Side-chain changes in a nanobody modelled against ribonuclease VapC

The surface covered by the binder was formed by several helices and adjoining loops of ribonuclease VapC from the Terrabacteria group, and it mixed hydrophobic side chains with polar and charged ones. All structures and outcomes described here were computed, and none was measured in an experiment.

The target sequence was: MSKVLVDTSVVNRFSNDLVGIELEDAIEAGDVAVCAPVIYEVCVSARSAEHLAHLRRRFGALPQVRIHQATFDRALEVQEVLADRGQHRAVSLADLLIAAAAEAAGVPVVHYDADFDLIASVTGQDTAWVVPRGLID

The starting nanobody, of 117 residues, was: QVQLVESGGGLVQSGDSLRLSCTASGRISSFNIAGWYRQAPGKRRELVADIISAGLIYYADSVKGRFTISRDNTKDTVYLQMNSLKPEDTAVYYCNALDFERREEYWGKGTQVTVSS

Predicted structure:
């Protein structure tokens, strides 16, 4: 199984042709997962309850990586290591939770956000840019 | 100020086809979801189809297998190919687009589709 966890930056770019082509086969195979922090961040865009419900149905139908208390505990550990380097303010809570969930599930984070390079420098976990950095900015 | 302009509506016979187009004044690739709603007289507006990408398309049950949605980001256009039309498909069809980054939703003015028996 080539399952991956995508972050919010990738979900926000699904409609970009290069990202869509890159992920199309994996989406069809059921290999592209999301997690609750990603769904929350996407749903912030909703301007009505009806719209939010639609986004929840669409992204809730993708495979899910679960969030547990252990996920939060790991995110706090990574935050502490980043703080030793003076870098704890560089990453969001959502990024730390997404990374911790992927690490626990043994799947790479597929992203378009340099913060995951920073997190991976602490955890050693697999991360990948969905398309080469700078290509779609 | 993004504007969505629909075209392709009209009066057709049962069993005919129509193709609706929705062209955006801004780049449609910045819209995360684009699609079509319809509203028949005396009914609530309902989602017909929307598209994020070729691998992420939604169809209402009443149109599955008959309608096909697509988008062409190079032309800033979303299409709805409507085949095997039925009188029940008679409605005003509205284009809709969502921009997650700007937290904005846009609606077209609508195009009438009338299917006679």
């Amino acid at each position: 199984m080539s399952k991956v966890l995508v972050d919010t930056s990738v979900v926000n770019r699904f409609s970009n042709d290069l990202v869509g082509i890159e992920l199309e086969d994996a989406i069809e195979a059921g290999d592209v997962a999301v997690c609750a922090p990603v769904i929350y961040e996407v749903c912030v865009s909703a301007r009505s309850a009806e719209h939010l419900a639609h986004l929840r149905r669409r992204f809730g139908a993708l495979p899910q990586v679960r969030i547990h208390q252990a996920t939060f505990d790991r995110a706090l550990e990574v935050q502490e290591v980043l703080a030793d380097r003076g870098q704890h303010r560089a990453v969001s809570l959502a990024d730390l939770l997404i990374a911790a969930a992927a690490e626990a599930a043994g799947v790479p984070v597929v992203h378009y956000d340099a913060d995951f390079d920073l997190i991976a420098s602490v955890t050693g976990q697999d991360t990948a840019w969905v398309v080469p950095r700078g290509l779609i900015d | 100020q993004v504007q969505l302009v629909e075209s392709g509506g009209g009066l057709v016979q049962s069993g005919d086809s129509l193709r609706l187009s929705c062209t955006a004044s801004g780049r449609i690739s910045s819209f995360n979801i684009a699609g079509w709603y319809r509203q028949a007289p005396g009914k609530r507006r309902e989602l017909v189809a929307d598209i994020i990408s070729a691998g992420l398309i939604y169809y209402a049950d009443s149109v599955k297998g008959r309608f096909t949605i697509s988008r062409d980001n190079t032309k800033d256009t979303v299409y709805l190919q409507m085949n095997s039309l039925k009188p029940e498909d008679t409605a005003v069809y509205y284009c809709n687009a969502l921009d997650f980054e700007r937290r904005e939703e846009y609606w077209g003015k609508g195009t009438q589709v009338t299917v006679s028996s």

Residues were numbered sequentially along each chain, without an antibody scheme. In the starting model, the binder's CDR1 hydrogen-bonded to target Asn12 and Ser15, CDR2 lay over Phe14, Ile27, Arg58 and Phe59, and CDR3 reached Ser45, Arg47 and His51. Each mutant was made from, and compared with, the best design up to that point, called the working design. All changes were in the binder.

The short version for Leu56Tyr with Arg103Gln was likely much worse binding. Leu56, in CDR2, had rested against target Phe14 and Ile27 while its backbone hydrogen-bonded to Arg58, and Arg103, in CDR3, had touched target Ser45. The mutant could not be placed reliably on the target. Tyrosine may have been too bulky for the leucine's site, although the two changes could not be separated.

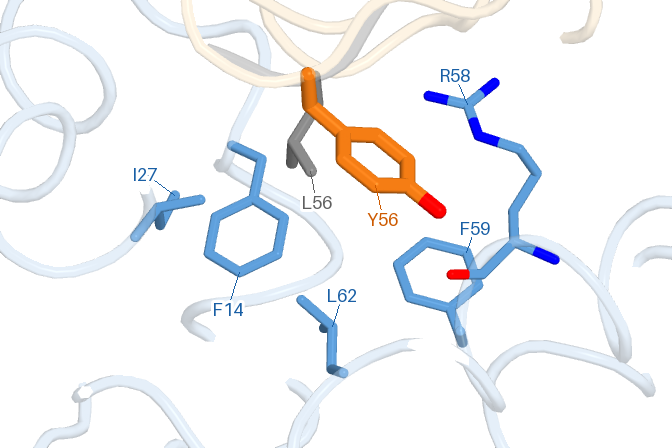
Leu56Tyr is laid onto the earlier pose near target Phe14, Ile27 and Arg58, with the old side chain gray, the new one orange and target residues blue. Here and below, any dashes link polar atoms that lie close in one sampled model; the discussion ignores those that don't recur across predictions.

When the binder took on Leu56Ile alone, its predicted engagement with the target was impaired. No dependable binding position emerged. Isoleucine is as large and hydrophobic as leucine but branches closer to the backbone, which suggested that shape mattered beside target Phe14 and Ile27.

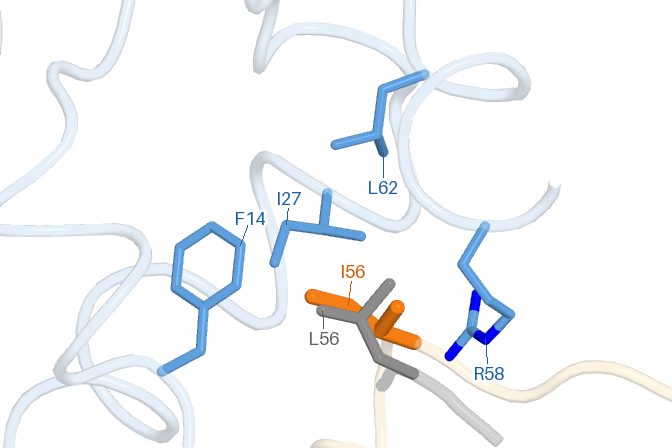
Leu56Ile is shown with target Phe14, Ile27, Arg58 and Leu62.

With Ile52Thr and Glu105Leu on the binder, predicted binding was far down against the working design. Ile52, in CDR2, had nestled against target Phe14, Arg58 and Phe59, whereas Glu105, in CDR3, had only grazed Arg47. The mutant's placement was uncertain. Putting a hydroxyl among aromatic rings was a plausible cost, though the lost charge at position 105 may have contributed.

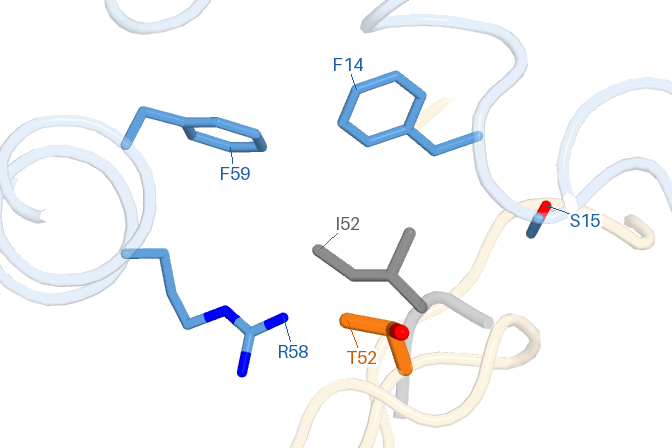
Ile52Thr is shown with target Phe14, Ser15, Arg58 and Phe59.

Introducing Asp50Thr and Ser53Phe, both in CDR2, greatly lowered the predicted affinity. Asp50 had formed a hydrogen bond to target His54 and a salt bridge with Arg58, while Ser53 had brushed Phe14. No convincing complex was obtained. Threonine could not supply the charge for that salt bridge, and phenylalanine may have crowded a space suited to serine.

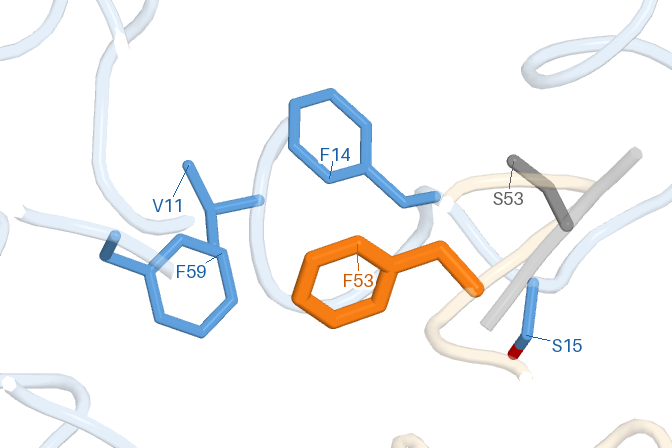
Ser53Phe is laid onto the earlier pose near target Val11, Phe14, Ser15 and Phe59.

For Asn32Gly with Asp50Glu, the verdict was likely worse binding. Asn32, in CDR1, had hydrogen-bonded to the backbone of target Asn12, and glycine left no side chain to do so. Glutamate kept the charge of Asp50 but had a longer reach, perhaps too long for target His54 and Arg58. Without a trustworthy model of the complex, neither explanation could be preferred.

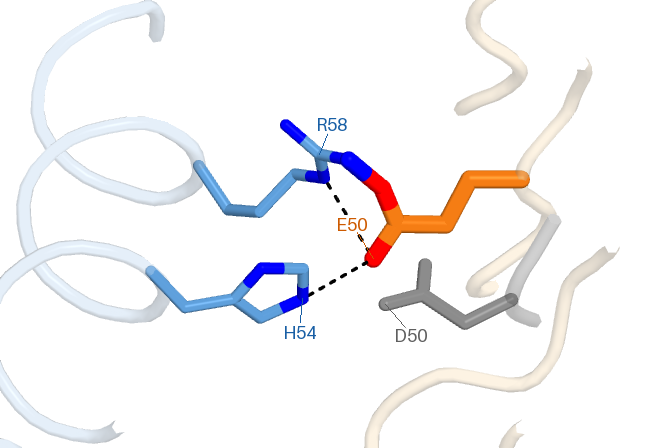
Asp50Glu is shown with target His54 and Arg58.

Once the binder carried Tyr58Leu and Glu104Met, its engagement was expected to weaken. The ring of Tyr58, in CDR2, had lain against target Arg58, and Glu104, in CDR3, had formed a salt bridge with Arg47. The mutant's position was unresolved. It had given up both a flat aromatic face and a negative charge, each a natural partner for arginine.

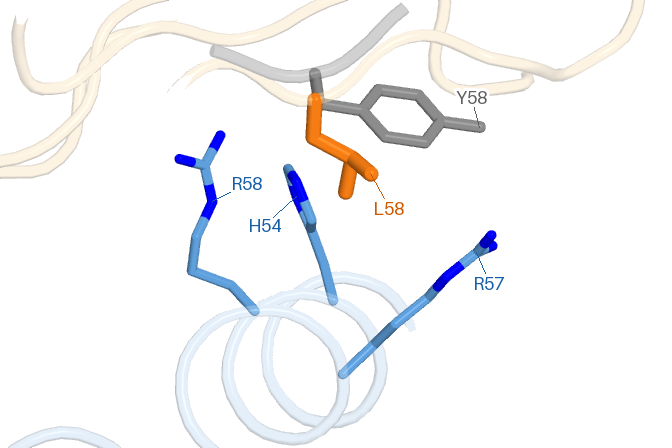
Tyr58Leu is shown with target His54, Arg57 and Arg58.

Phe31Tyr together with Ile57Thr put predicted binding below that of the working design. Phe31, in CDR1, had bonded to target Ser15 through its backbone, and Ile57, in CDR2, had scarcely met Arg58. The mutant found no reliable placement. The old contacts did not explain this, since neither side chain had made a substantial one.

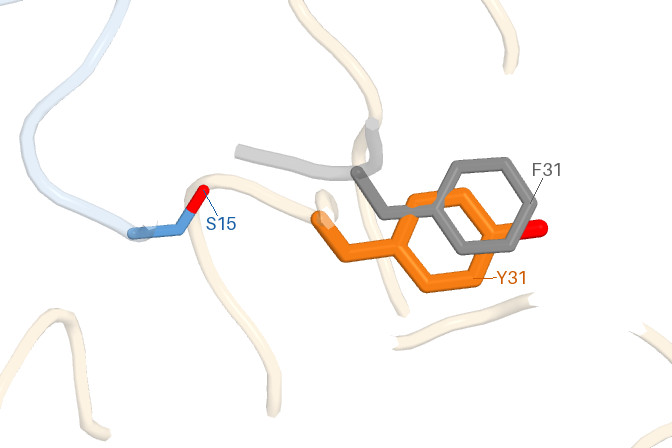
Phe31Tyr is shown with target Ser15.

Introducing Asn32Ser raised the predicted affinity, and this mutant became the working design. Serine only skimmed target Asn12 and Ser15, without the asparagine's hydrogen bond. Elsewhere, binder Tyr58 gained contact with target His54, Leu98 with Leu55, and Phe100 with Val11, while the backbone bond from Phe100 to Ser45 and the salt bridge from Glu104 to Arg47 disappeared. A smaller polar side chain may have let the binder settle differently. The earlier glycine, smaller still, had been paired with Asp50Glu and so offered no clean comparison.

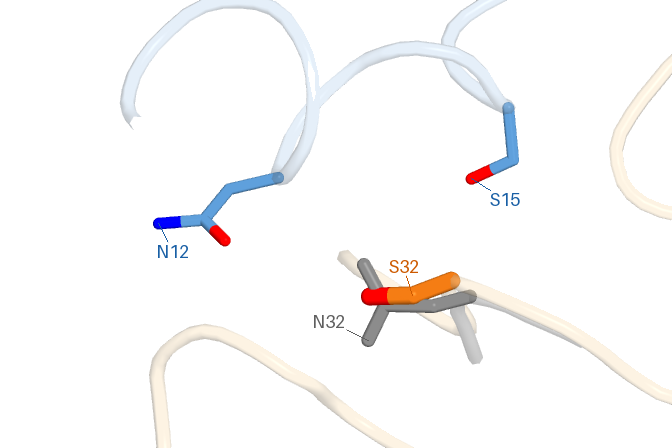
Asn32Ser is shown with target Asn12 and Ser15.

The outlook for Ile52Val with Leu98Phe was much worse predicted binding. Ile52 had been touching target Phe14 and Phe59, and Leu98, in CDR3, had fitted against His51 and Leu55. The complex could not be modelled with confidence. Both positions stayed hydrophobic, so a mismatch in size or shape seemed likely, but this pair could not show where.

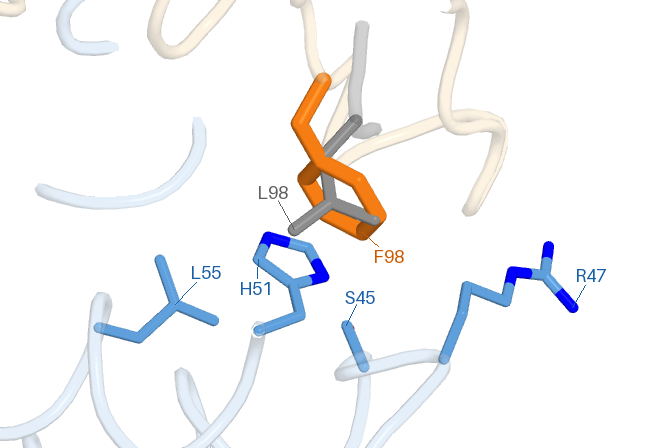
Leu98Phe is shown with target Ser45, Arg47, His51 and Leu55.

When the binder took on Ile33Ser and Gly55Trp, its predicted engagement was greatly enhanced, and both changes were carried forward. Ile33, in CDR1, had had only marginal contact with target Arg58, as had Gly55, in CDR2, with Ile27. Ser33 now hydrogen-bonded to target Arg47. Trp55 spread across Phe14, Ile27, Arg58, Phe59 and Leu62, and its backbone bonded to Arg58.

The binder also shifted. Its framework residues Tyr37 and Leu47 engaged target Arg47, Leu47 left His54, and Asp50 lost its bonds to His54 and Arg58. Covering a hydrophobic patch with a broad indole ring and gathering polar partners around Arg47 could both have helped, and neither change was tested alone.

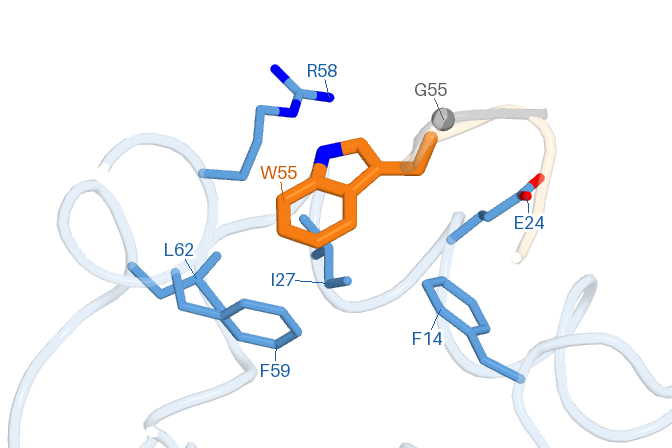
Gly55Trp is shown, with the old binder laid onto the new pose, beside target Phe14, Ile27, Arg58, Phe59 and Leu62.

With Arg27Met and Glu101Ser, predicted binding fell far below that of the working design. Position 27, in CDR1, made no lasting contact with the target before or after. Glu101, in CDR3, had formed a salt bridge with target Arg13, which serine hardly reached. Loss of that charge pair was the likelier cause, although an indirect effect of Arg27Met remained possible.

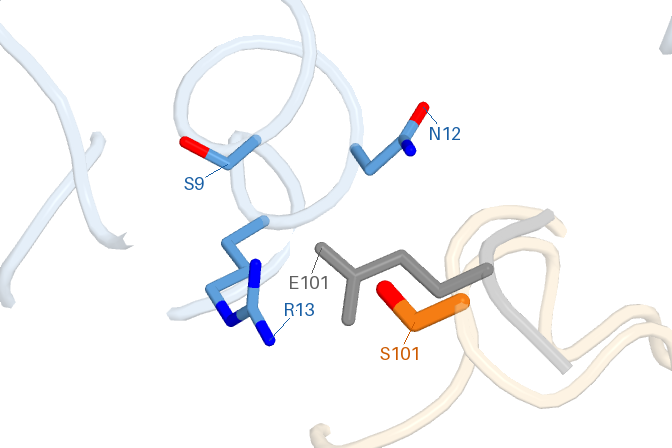
Glu101Ser is shown with target Ser9, Asn12 and Arg13.

Introducing Ser53Tyr and Glu101Arg sharply lowered the predicted affinity. Ser53 had been sitting against target Phe14, and Glu101 had been paired with Arg13. No credible arrangement was found for the mutant. Arginine would have faced a like charge, and tyrosine may have crowded Phe14. Both readings agreed with the earlier mutants containing Glu101Ser or Ser53Phe, though none isolated either position.

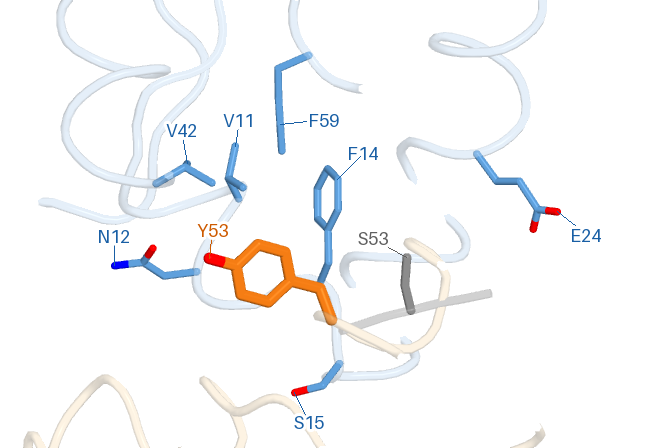
Ser53Tyr is shown with target residues including Phe14, Ser15, Glu24 and Phe59.

For Ile52Val with Arg102Thr, the short version was likely better binding, and both changes entered the working design. Valine kept the isoleucine's contact with target Phe14 and added one with Ser15, while position 102, in CDR3, had no steady partner in either form. The same valine had fared poorly alongside Leu98Phe, before the binder shifted. Either that phenylalanine had been responsible, or valine suited only the later arrangement. The present gain could not be assigned to valine alone.

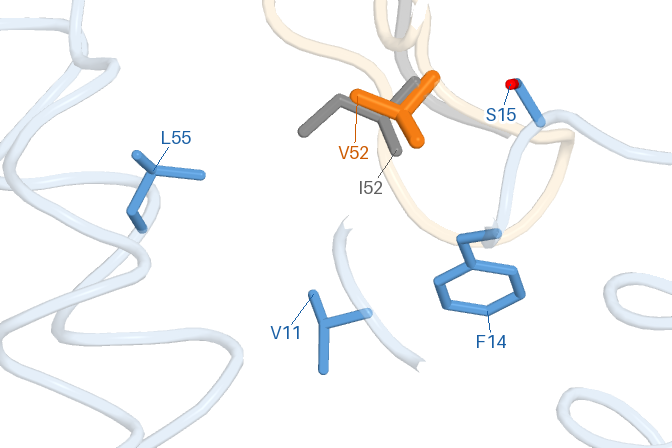
Ile52Val is shown with target Val11, Phe14, Ser15 and Leu55.

When the binder acquired Ala54Asn and Trp55Arg, its predicted engagement was severely impaired. The backbone of Ala54, in CDR2, had hydrogen-bonded to target Glu24, and Trp55 had covered the patch around Phe14, Ile27, Phe59 and Leu62. The mutant adopted a different orientation, with Asn54 lacking a stable contact and Arg55 lying against target Glu28. A charged, flexible side chain was probably a poor substitute for the indole on that hydrophobic surface.

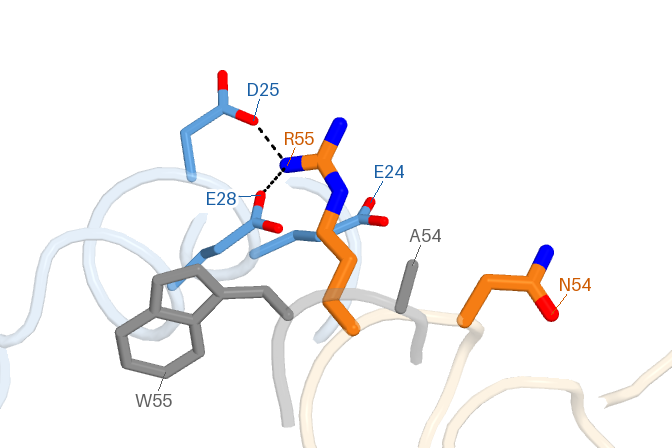
Trp55Arg and Ala54Asn are shown, with the old binder laid onto the new pose, near target Glu24, Asp25 and Glu28.

With Phe100His and Arg103Glu, both in CDR3, predicted binding was essentially flat, and the working design was kept. Histidine retained the phenylalanine's contact with target Ser45 but not with Asn12, and Glu103 lost the arginine's faint touch on Val44. Binder Ser29, Ser32 and Tyr58 gained contacts with target Ser15, Asn12 and Glu50, respectively, while Ser33 and Asp50 let go of Arg47. These gains and losses may have cancelled.

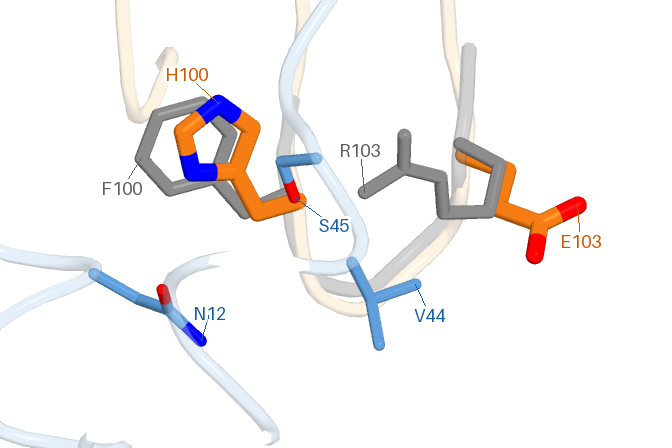
Phe100His and Arg103Glu are shown with target Asn12, Val44 and Ser45.

The best design overall thus carried Asn32Ser, Ile33Ser, Ile52Val, Gly55Trp and Arg102Thr. It was predicted to bind far better than the starting nanobody, and its interface was modelled with confidence.

Its sequence was: QVQLVESGGGLVQSGDSLRLSCTASGRISSFSSAGWYRQAPGKRRELVADIVSAWLIYYADSVKGRFTISRDNTKDTVYLQMNSLKPEDTAVYYCNALDFETREEYWGKGTQVTVSS

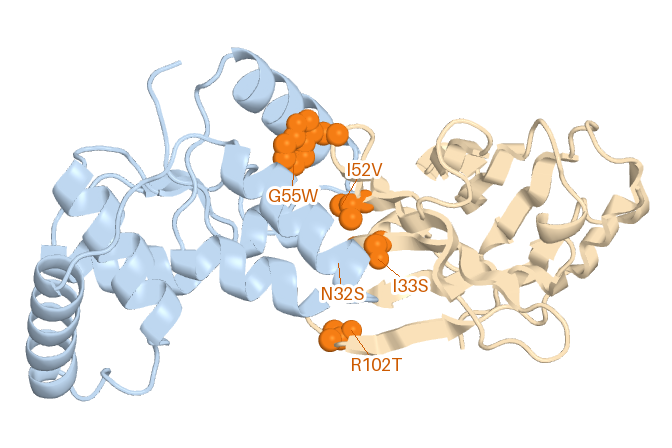
The whole final complex is shown with the target pale blue, the binder pale orange and the side chains that differ from the start as orange spheres.

Taken together, the predictions favored a large aromatic side chain at binder position 55, covering target Phe14, Ile27, Phe59 and Leu62, with leucine beside it at 56 and a compact hydrophobic residue at 52. They favored serine at 32, which in the final model bonded to the backbone of target Asn12, and an acid at 101 opposite Arg13. Target Arg47 was met by binder Ser33, Tyr37, Asp50 and Asn96, although some of these bonds appeared exchangeable. Binder Tyr58 lay along target Glu50, His51 and His54, while Phe31 and Asn73 bonded to Ser15.

The predictions argued against isoleucine at binder position 56. With less certainty, because the changes came in pairs, they also disfavored tyrosine there, threonine at 52, aromatic bulk at 53 or 98, arginine at 55, replacement of Asp50 or Tyr58, and removal or reversal of the negative charge at 101.